# Side-chain swaps in a nanobody against an EF-hand protein

The target is an EF-hand domain-containing protein from Dinophyceae, possibly a single domain of it: MGAKHGKPADAKKMLAAIDMDSPDKADKKCDEMFAKFDKDKSGKLTGAEFDALLKEVVGYAKAEFATKFPEGSPYGDDMLNEWVKAWLDPDGNGCDKEEMKTGIKFIVNYND

The starting nanobody is: EVQLVESGGGLVQAGGSLRLSCVASGIPINRLALAWYRQPPGNERDWVATIVARLTDYADSVKGRFTVSRDNAKNTLYLQMNSLEPEDTATYYCWDFMFQIWGQGTLVTVSS

Here is the predicted structure of the unmutated complex.
């Protein structure tokens, strides 16, 4: 019995689960996350602040992966962590709020 | 829009090697959670390999023979297939988890 991987996850469904499935909701949620994690109010998350944001977003992604891959995900925890990190900090210079909003809106506005 | 296009398939003798390519467009490939799947004639699509960032994972049937890699500058995913067996005959597809997008596939035929 080899591992059969389930159907691909729907990125829009993950965004809906965290109330980010429209441009306005994405803006609001990003503002809330930065208010929560951006303690020095620089508009950029690095170090421990970025790690806290990353952990929260990865938590949502893991929940979605568990529903899509009930017998085991082909994406291990390390892979999921690195994938979310690539979206949140594509340049490696820390998570910028406006870059995060742009990335999420790209997913939200993508045609099925 | 995000698209994936596979190439590099063909006829190869058992024991031979072949490298498949999957070119992504519409988004930097490092933001994608990519995998290779294959569909043997008359059968379902089976997972082959996954790559996220520098992390990789493989189906047991191809471990040690296949290597997945990515070239971000060329926006291209590769599958290096060595020690090919007739059972590797299939249409090979690249796939992205985020957008649930399949390429059109590239046929690999391994003759004995």
């Amino acid at each position: 019995m080899g591992a059969k991987h389930g159907k691909p996850a729907d990125a829009k469904k993950m965004l809906a689960a965290i109330d980010m499935d429209s441009p306005d909701k994405a803006d609001k949620k990003c503002d809330e996350m930065f208010a929560k994690f951006d303690k020095d109010k620089s508009g950029k998350l690095t170090g421990a602040e970025f790690d806290a944001l990353l952990k929260e977003v990865v938590g949502y992604a893991k929940a979605e992966f568990a529903t899509k891959f009930p017998e085991g995900s082909p994406y291990g925890d390390d892979m999921l962590n690195e994938w979310v990190k690539a979206w949140l900090d594509p340049d490696g210079n820390g998570c910028d709020k406006e870059e995060m909003k742009t990335g999420i809106k790209f997913i939200v506005n993508y045609n099925d | 829009e995000v698209q994936l296009v596979e190439s590099g398939g063909g006829l190869v003798q058992a024991g031979g090697s072949l490298r498949l390519s999957c070119v992504a467009s519409g988004i930097p490939i490092n933001r994608l959670a990519l995998a290779w799947y294959r569909q043997p004639p008359g059968n379902e699509r089976d997972w082959v390999a996954t790559i996220v960032a520098r992390l990789t994972d493989y189906a047991d049937s191809v471990k040690g023979r296949f290597t997945v890699s990515r070239d971000n500058a060329k926006n291209t995913l590769y599958l290096q297939m060595n020690s090919l067996e007739p059972e590797d005959t299939a249409t090979y597809y690249c796939w992205d988890f985020m957008f649930q997008i399949w390429g059109q596939g590239t046929l690999v035929t391994v003759s004995s």

The site includes the target's helical residues Asp78, Met79, Glu82, Trp83, Trp87, Phe106 and Ile107, along with loops bearing Pro8, Tyr75 and Tyr110. Numbering is sequential along each chain, not by an antibody scheme.

Every structure and verdict here comes from prediction, with nothing measured in a laboratory. Each round tests a nanobody swap against the incumbent, the best design so far.

## A33Q

Does glutamine suit this CDR1 position? The modelled interface deteriorates. Ala33 nestles against the target's Tyr75 and Trp83, while Gln33 yields no reliable docking. A longer, polar side chain probably fits poorly beside those rings.

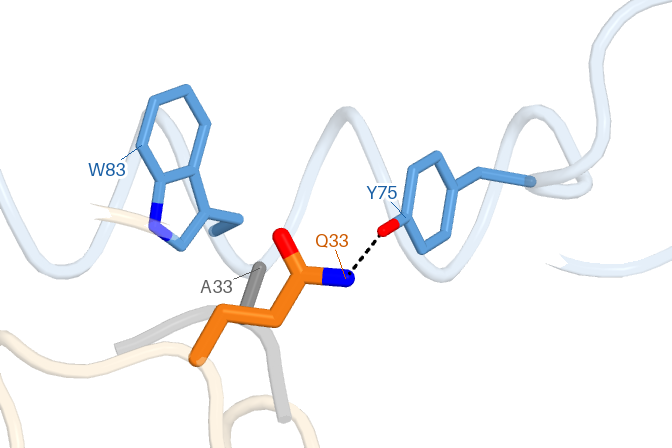
A33Q by the target's Tyr75 and Trp83, with the old side chain gray, the new one orange and target residues blue. These views use one predicted model apiece and draw its polar contacts as dashes; the text goes by what most predictions agree on, which may be fewer bonds.

## D57K

What does reversing a CDR2 charge do? The modelled interface improves, making this the incumbent. Asp57 only grazes the target's Met79, whereas Lys57 rests against it and forms a salt bridge with Asp78. Opposite charges plausibly help, though the pose also shifts and the nanobody's Gln100 loses its hydrogen bond to the target's Pro8 backbone.

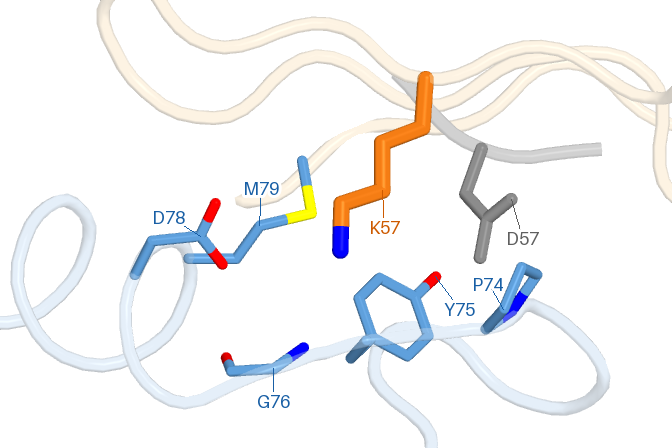
D57K with the target's Tyr75, Asp78 and Met79.

## R31G

Can CDR1 spare this arginine? The calculation strongly disfavors the swap. Arg31 lies against the target's Trp87, and its backbone hydrogen-bonds to Trp83 and Trp87. Gly31 gives no dependable pose, perhaps because it removes packing and loosens the loop.

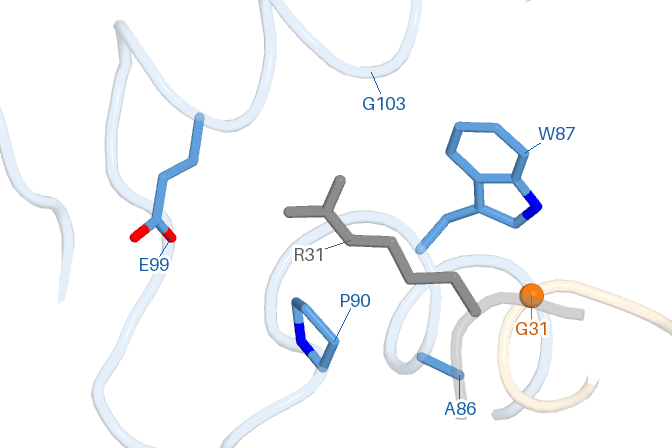
R31G with the target's Trp87 and Pro90.

## T56W

How does a large ring fare in CDR2? The design is predicted to bind more weakly. Like Thr56, Trp56 merely brushes the target's Met79. Elsewhere, the nanobody's Trp95 reaches the target's Phe69, but Arg31 loses its backbone bond to Trp87, a possible cause.

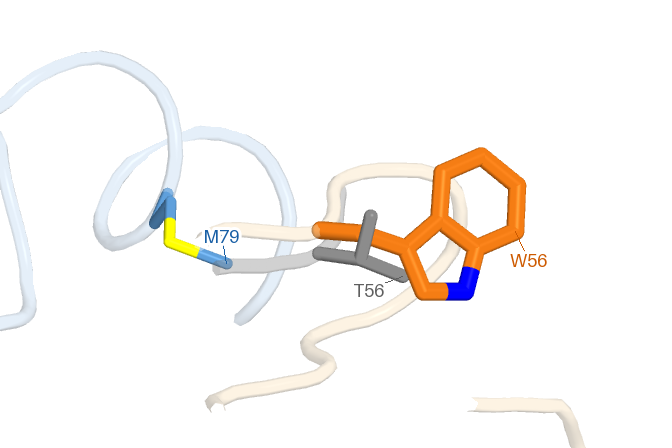
T56W with the target's Met79.

## F99Y

Does an added hydroxyl matter in CDR3? The modelled interface deteriorates sharply. Phe99 sits against the target's Phe106 and Tyr110, but the Tyr99 design cannot be placed reliably. The hydroxyl may lack room or a hydrogen-bonding partner.

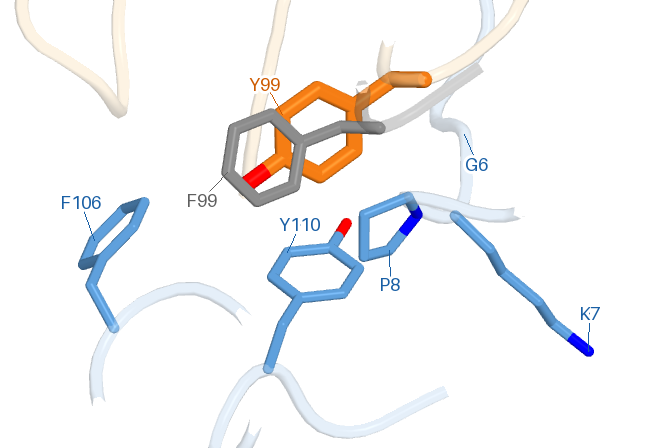
F99Y with the target's Pro8, Phe106 and Tyr110.

## R31N

Can asparagine stand in for arginine? The calculation disfavors it. Asn31 retains the backbone bonds to the target's Trp83 and Trp87 and still packs against Trp87. The cost may lie farther away: despite some new packing by CDR3, the nanobody's Lys57 loses its salt bridge with Asp78.

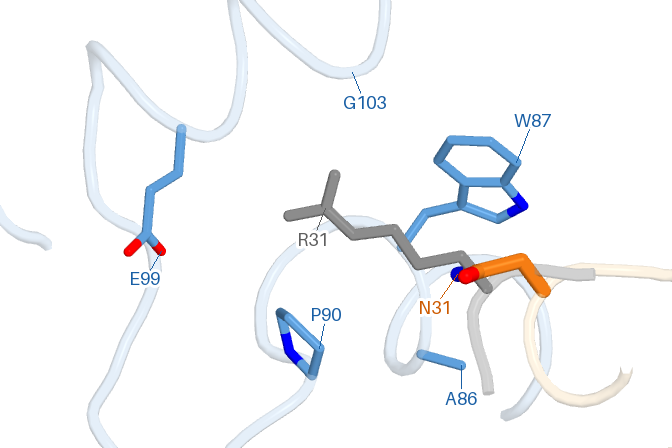
R31N with the target's Trp87 and Pro90.

## L55N

What if this CDR2 leucine turns polar? Predicted binding is much weaker. Leu55 lies across the target's Asp78, Met79 and Glu82, and Asn55 leaves no convincing pose. Even charged residues have nonpolar stems, which leucine probably covers better.

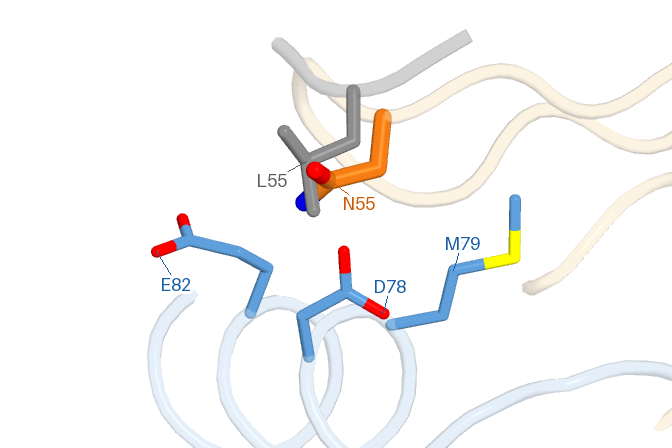
L55N with the target's Asp78, Met79 and Glu82.

## F97K

Can lysine replace a CDR3 ring? The calculation sees little difference, so the incumbent stays. Phe97 contacts the target's Phe65, Phe69 and Trp83, while Lys97 contacts Phe69 and Tyr75. An aromatic side chain seems dispensable here.

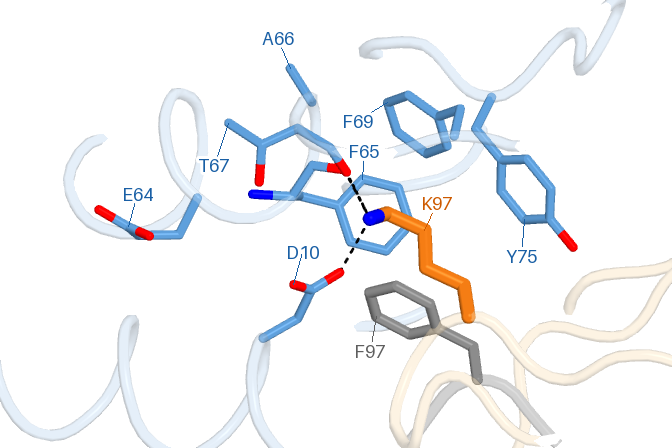
F97K with the target's Phe65, Phe69 and Tyr75.

## G26I

What comes of giving this CDR1 glycine a side chain? The modelled interface is about as good as before, and the swap is not kept. Ile26 packs against the target's Phe106, which Gly26 only skims, so extra contact need not bring a gain.

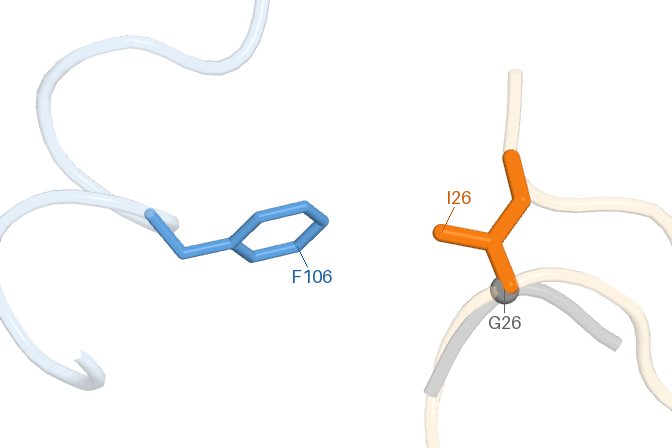
G26I with the target's Phe106.

## L55F

How does phenylalanine compare with leucine? The modelled interface deteriorates. Phe55 keeps Leu55's contacts with the target's Met79 and Glu82 but leaves Asp78, which also loses its salt bridge to the nanobody's Lys57. Together with L55N, this suggests that shape matters alongside hydrophobicity.

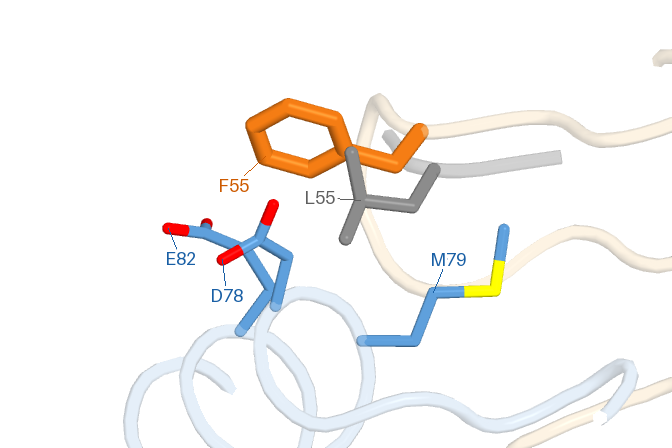
L55F with the target's Asp78, Met79 and Glu82.

## F97N

Does a small amide suit position 97? The calculation favors it, and it joins D57K in the incumbent. Asn97 trades Phe97's contacts with the target's Phe65, Phe69 and Trp83 for packing on Tyr75 and a hydrogen bond to the Lys68 backbone. Lysine also reached Tyr75 without a gain, so the bond is the likelier explanation.

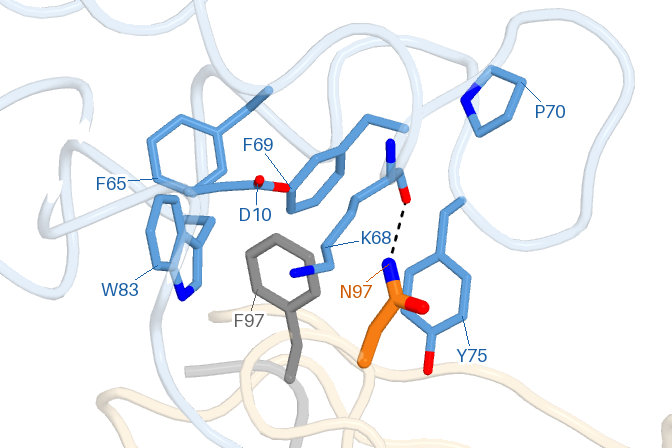
F97N with the target's Phe65, Lys68, Phe69, Tyr75 and Trp83.

## L32V

What happens when this CDR1 leucine shrinks? The design is predicted to bind more weakly. Leu32 and Val32 each make only glancing contact with the target's Trp83. Nearby, the nanobody's Arg31 gains contacts, but Ile27 leaves the target's Trp87 and Phe106, and Asn30 loses its hydrogen bond to the Pro90 backbone. Leucine may help shape the loop.

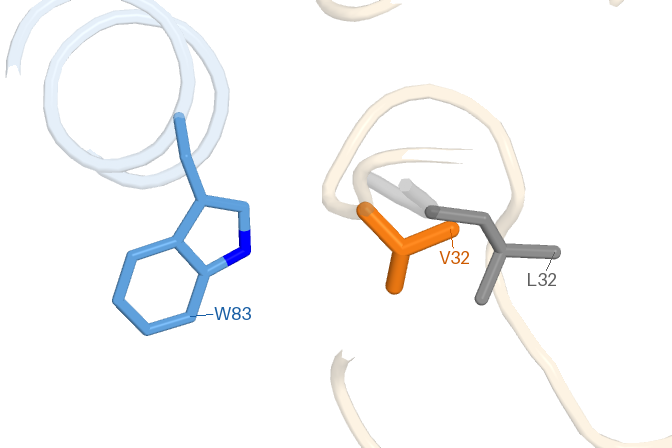
L32V with the target's Trp83.

## I101F

How is a ring received at the end of CDR3? It is heavily disfavored by the calculation. Ile101 touches the target's His5, whereas Phe101 meets Lys4, Gly6 and Tyr110. Although the nanobody's Arg31 gains contacts, its Glu1, Ala33 and Ala53 part from the target's His5, Phe69 and Glu82, respectively. The ring may unsettle the wider fit.

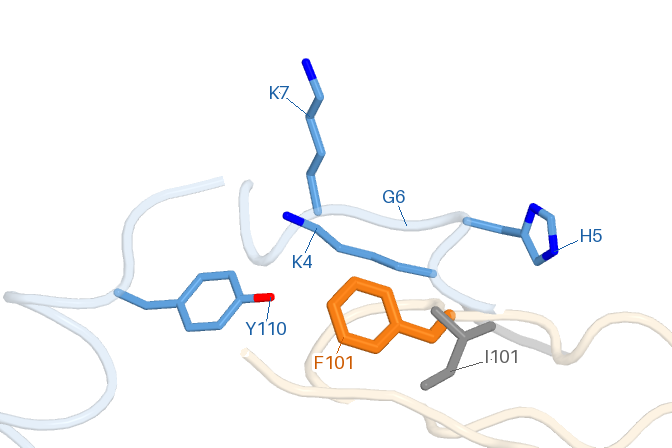
I101F with the target's Lys4, His5, Gly6 and Tyr110.

## L32F

And if Leu32 grows? The modelled interface deteriorates markedly. Phe32 exchanges a faint contact with the target's Trp83 for packing on Trp87. The nanobody's Arg31 again gains contacts, but Ile27 loses Trp87, Ala33 loses Phe69, and Val2 loses its backbone bond to Tyr110. Both replacements disturb Ile27, supporting a loop-shaping role for leucine.

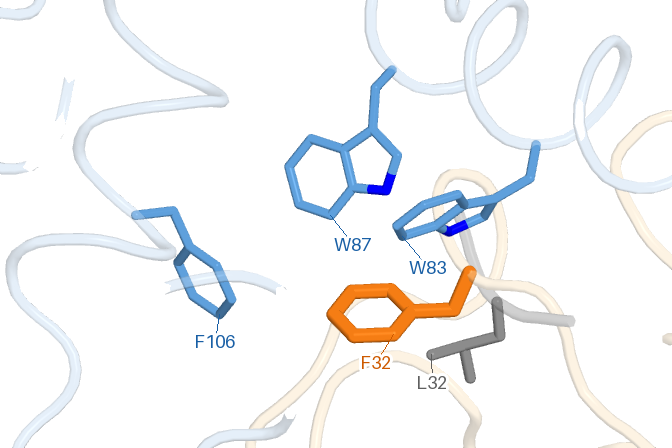
L32F with the target's Trp83, Trp87 and Phe106.

## A35K

Does lysine work at position 35? Binding is predicted to be far weaker. Ala35 lies at the edge of contact with the target's Tyr75, and Lys35 produces no trustworthy complex. A long, charged side chain may be hard to accommodate there.

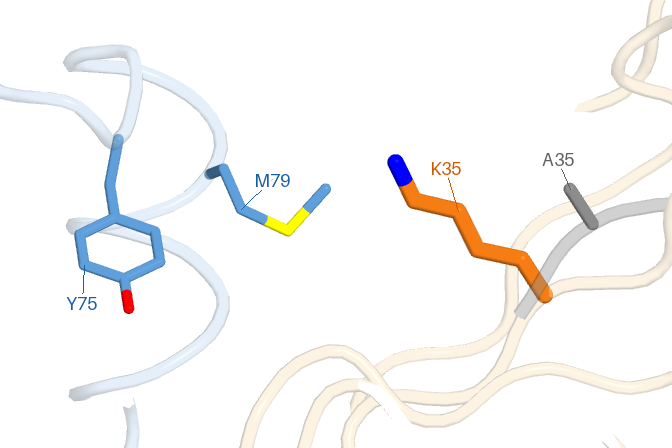
A35K with the target's Tyr75 and Met79.

## A53G

What does removing a CDR2 methyl group do? The design is predicted to bind more tightly and becomes the incumbent. Gly53 gives up most of Ala53's contact with the target's Glu82, but the backbone of neighboring Arg54 now hydrogen-bonds to that glutamate. Glycine's flexibility may let the loop make this bond.

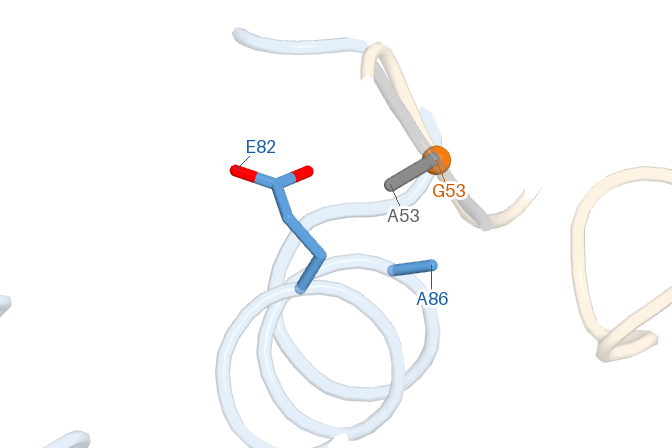
A53G with the target's Glu82 and Ala86.

## R54K

Does the type of positive side chain matter here? The calculation is essentially indifferent, and Arg54 stays. Lys54 preserves the backbone bond to the target's Glu82. It also avoids arginine's close approach to the target's like-charged Lys85, to no evident benefit.

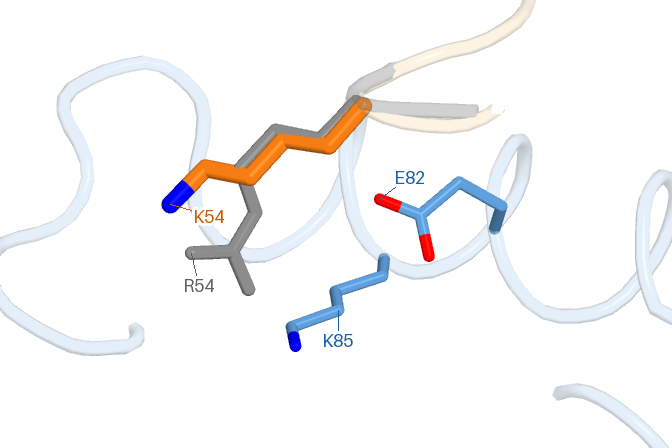
R54K with the target's Glu82 and Lys85.

## R31Y

How does tyrosine fare at position 31? The swap is disfavored by the calculation. Tyr31 packs against the target's Trp87 and Gly103 and keeps the backbone bond to Trp83, but drops the one to Trp87. The nanobody's Pro28 and Met98 gain packing, while Asn30, Ala33 and Asn97 lose contacts. The losses apparently outweigh the gains.

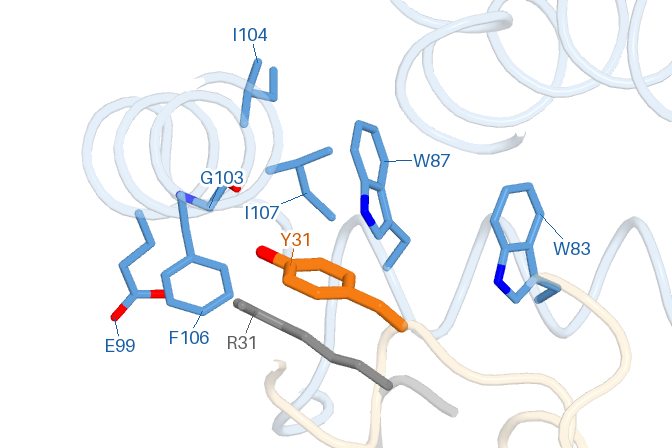
R31Y with the target's Trp83, Trp87 and Gly103.

## The resulting design

The best design combines D57K, F97N and A53G. Its modelled interface is confident and far better than the starting one.

Its sequence is: EVQLVESGGGLVQAGGSLRLSCVASGIPINRLALAWYRQPPGNERDWVATIVGRLTKYADSVKGRFTVSRDNAKNTLYLQMNSLEPEDTATYYCWDNMFQIWGQGTLVTVSS

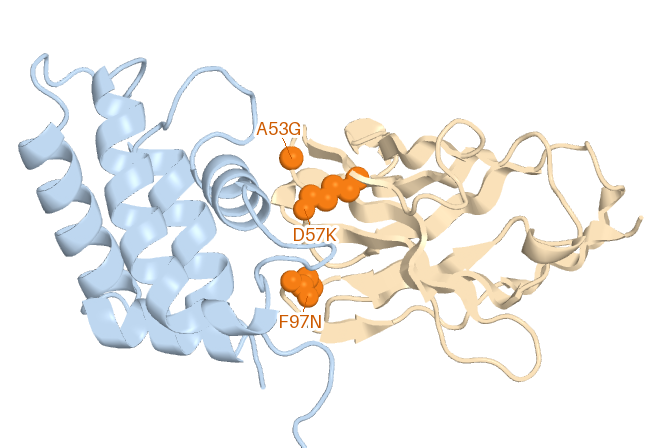
The final complex, with the target pale blue, the nanobody pale orange and side chains that differ from the start as orange spheres.

## What this target wants

The predictions favor nonpolar cover for the target's aromatic residues. The nanobody's Ile27 meets Trp87 and Phe106, Met98 meets Trp83, Trp87 and Ile107, and Phe99 meets Pro8 and Tyr110. Beside the target's Tyr75, small alanines are preferred at nanobody positions 33 and 35, and asparagine at 97 can bond to the target's Lys68 backbone.

In CDR1, the calculation prefers Arg31 to every alternative tried, and Leu32 to both smaller and larger replacements. In CDR2, facing the target's Asp78, Met79 and Glu82, it favors Gly53, Leu55 and Lys57. That lysine retains only its Met79 packing in the final model, so its salt bridge may not be essential.

The models argue against long polar side chains at 33 and 35, glycine at 31, asparagine at 55, tyrosine at 99, and new rings at 31, 32, 55, 56 or 101. Added contact appears to help only when the surrounding fit survives.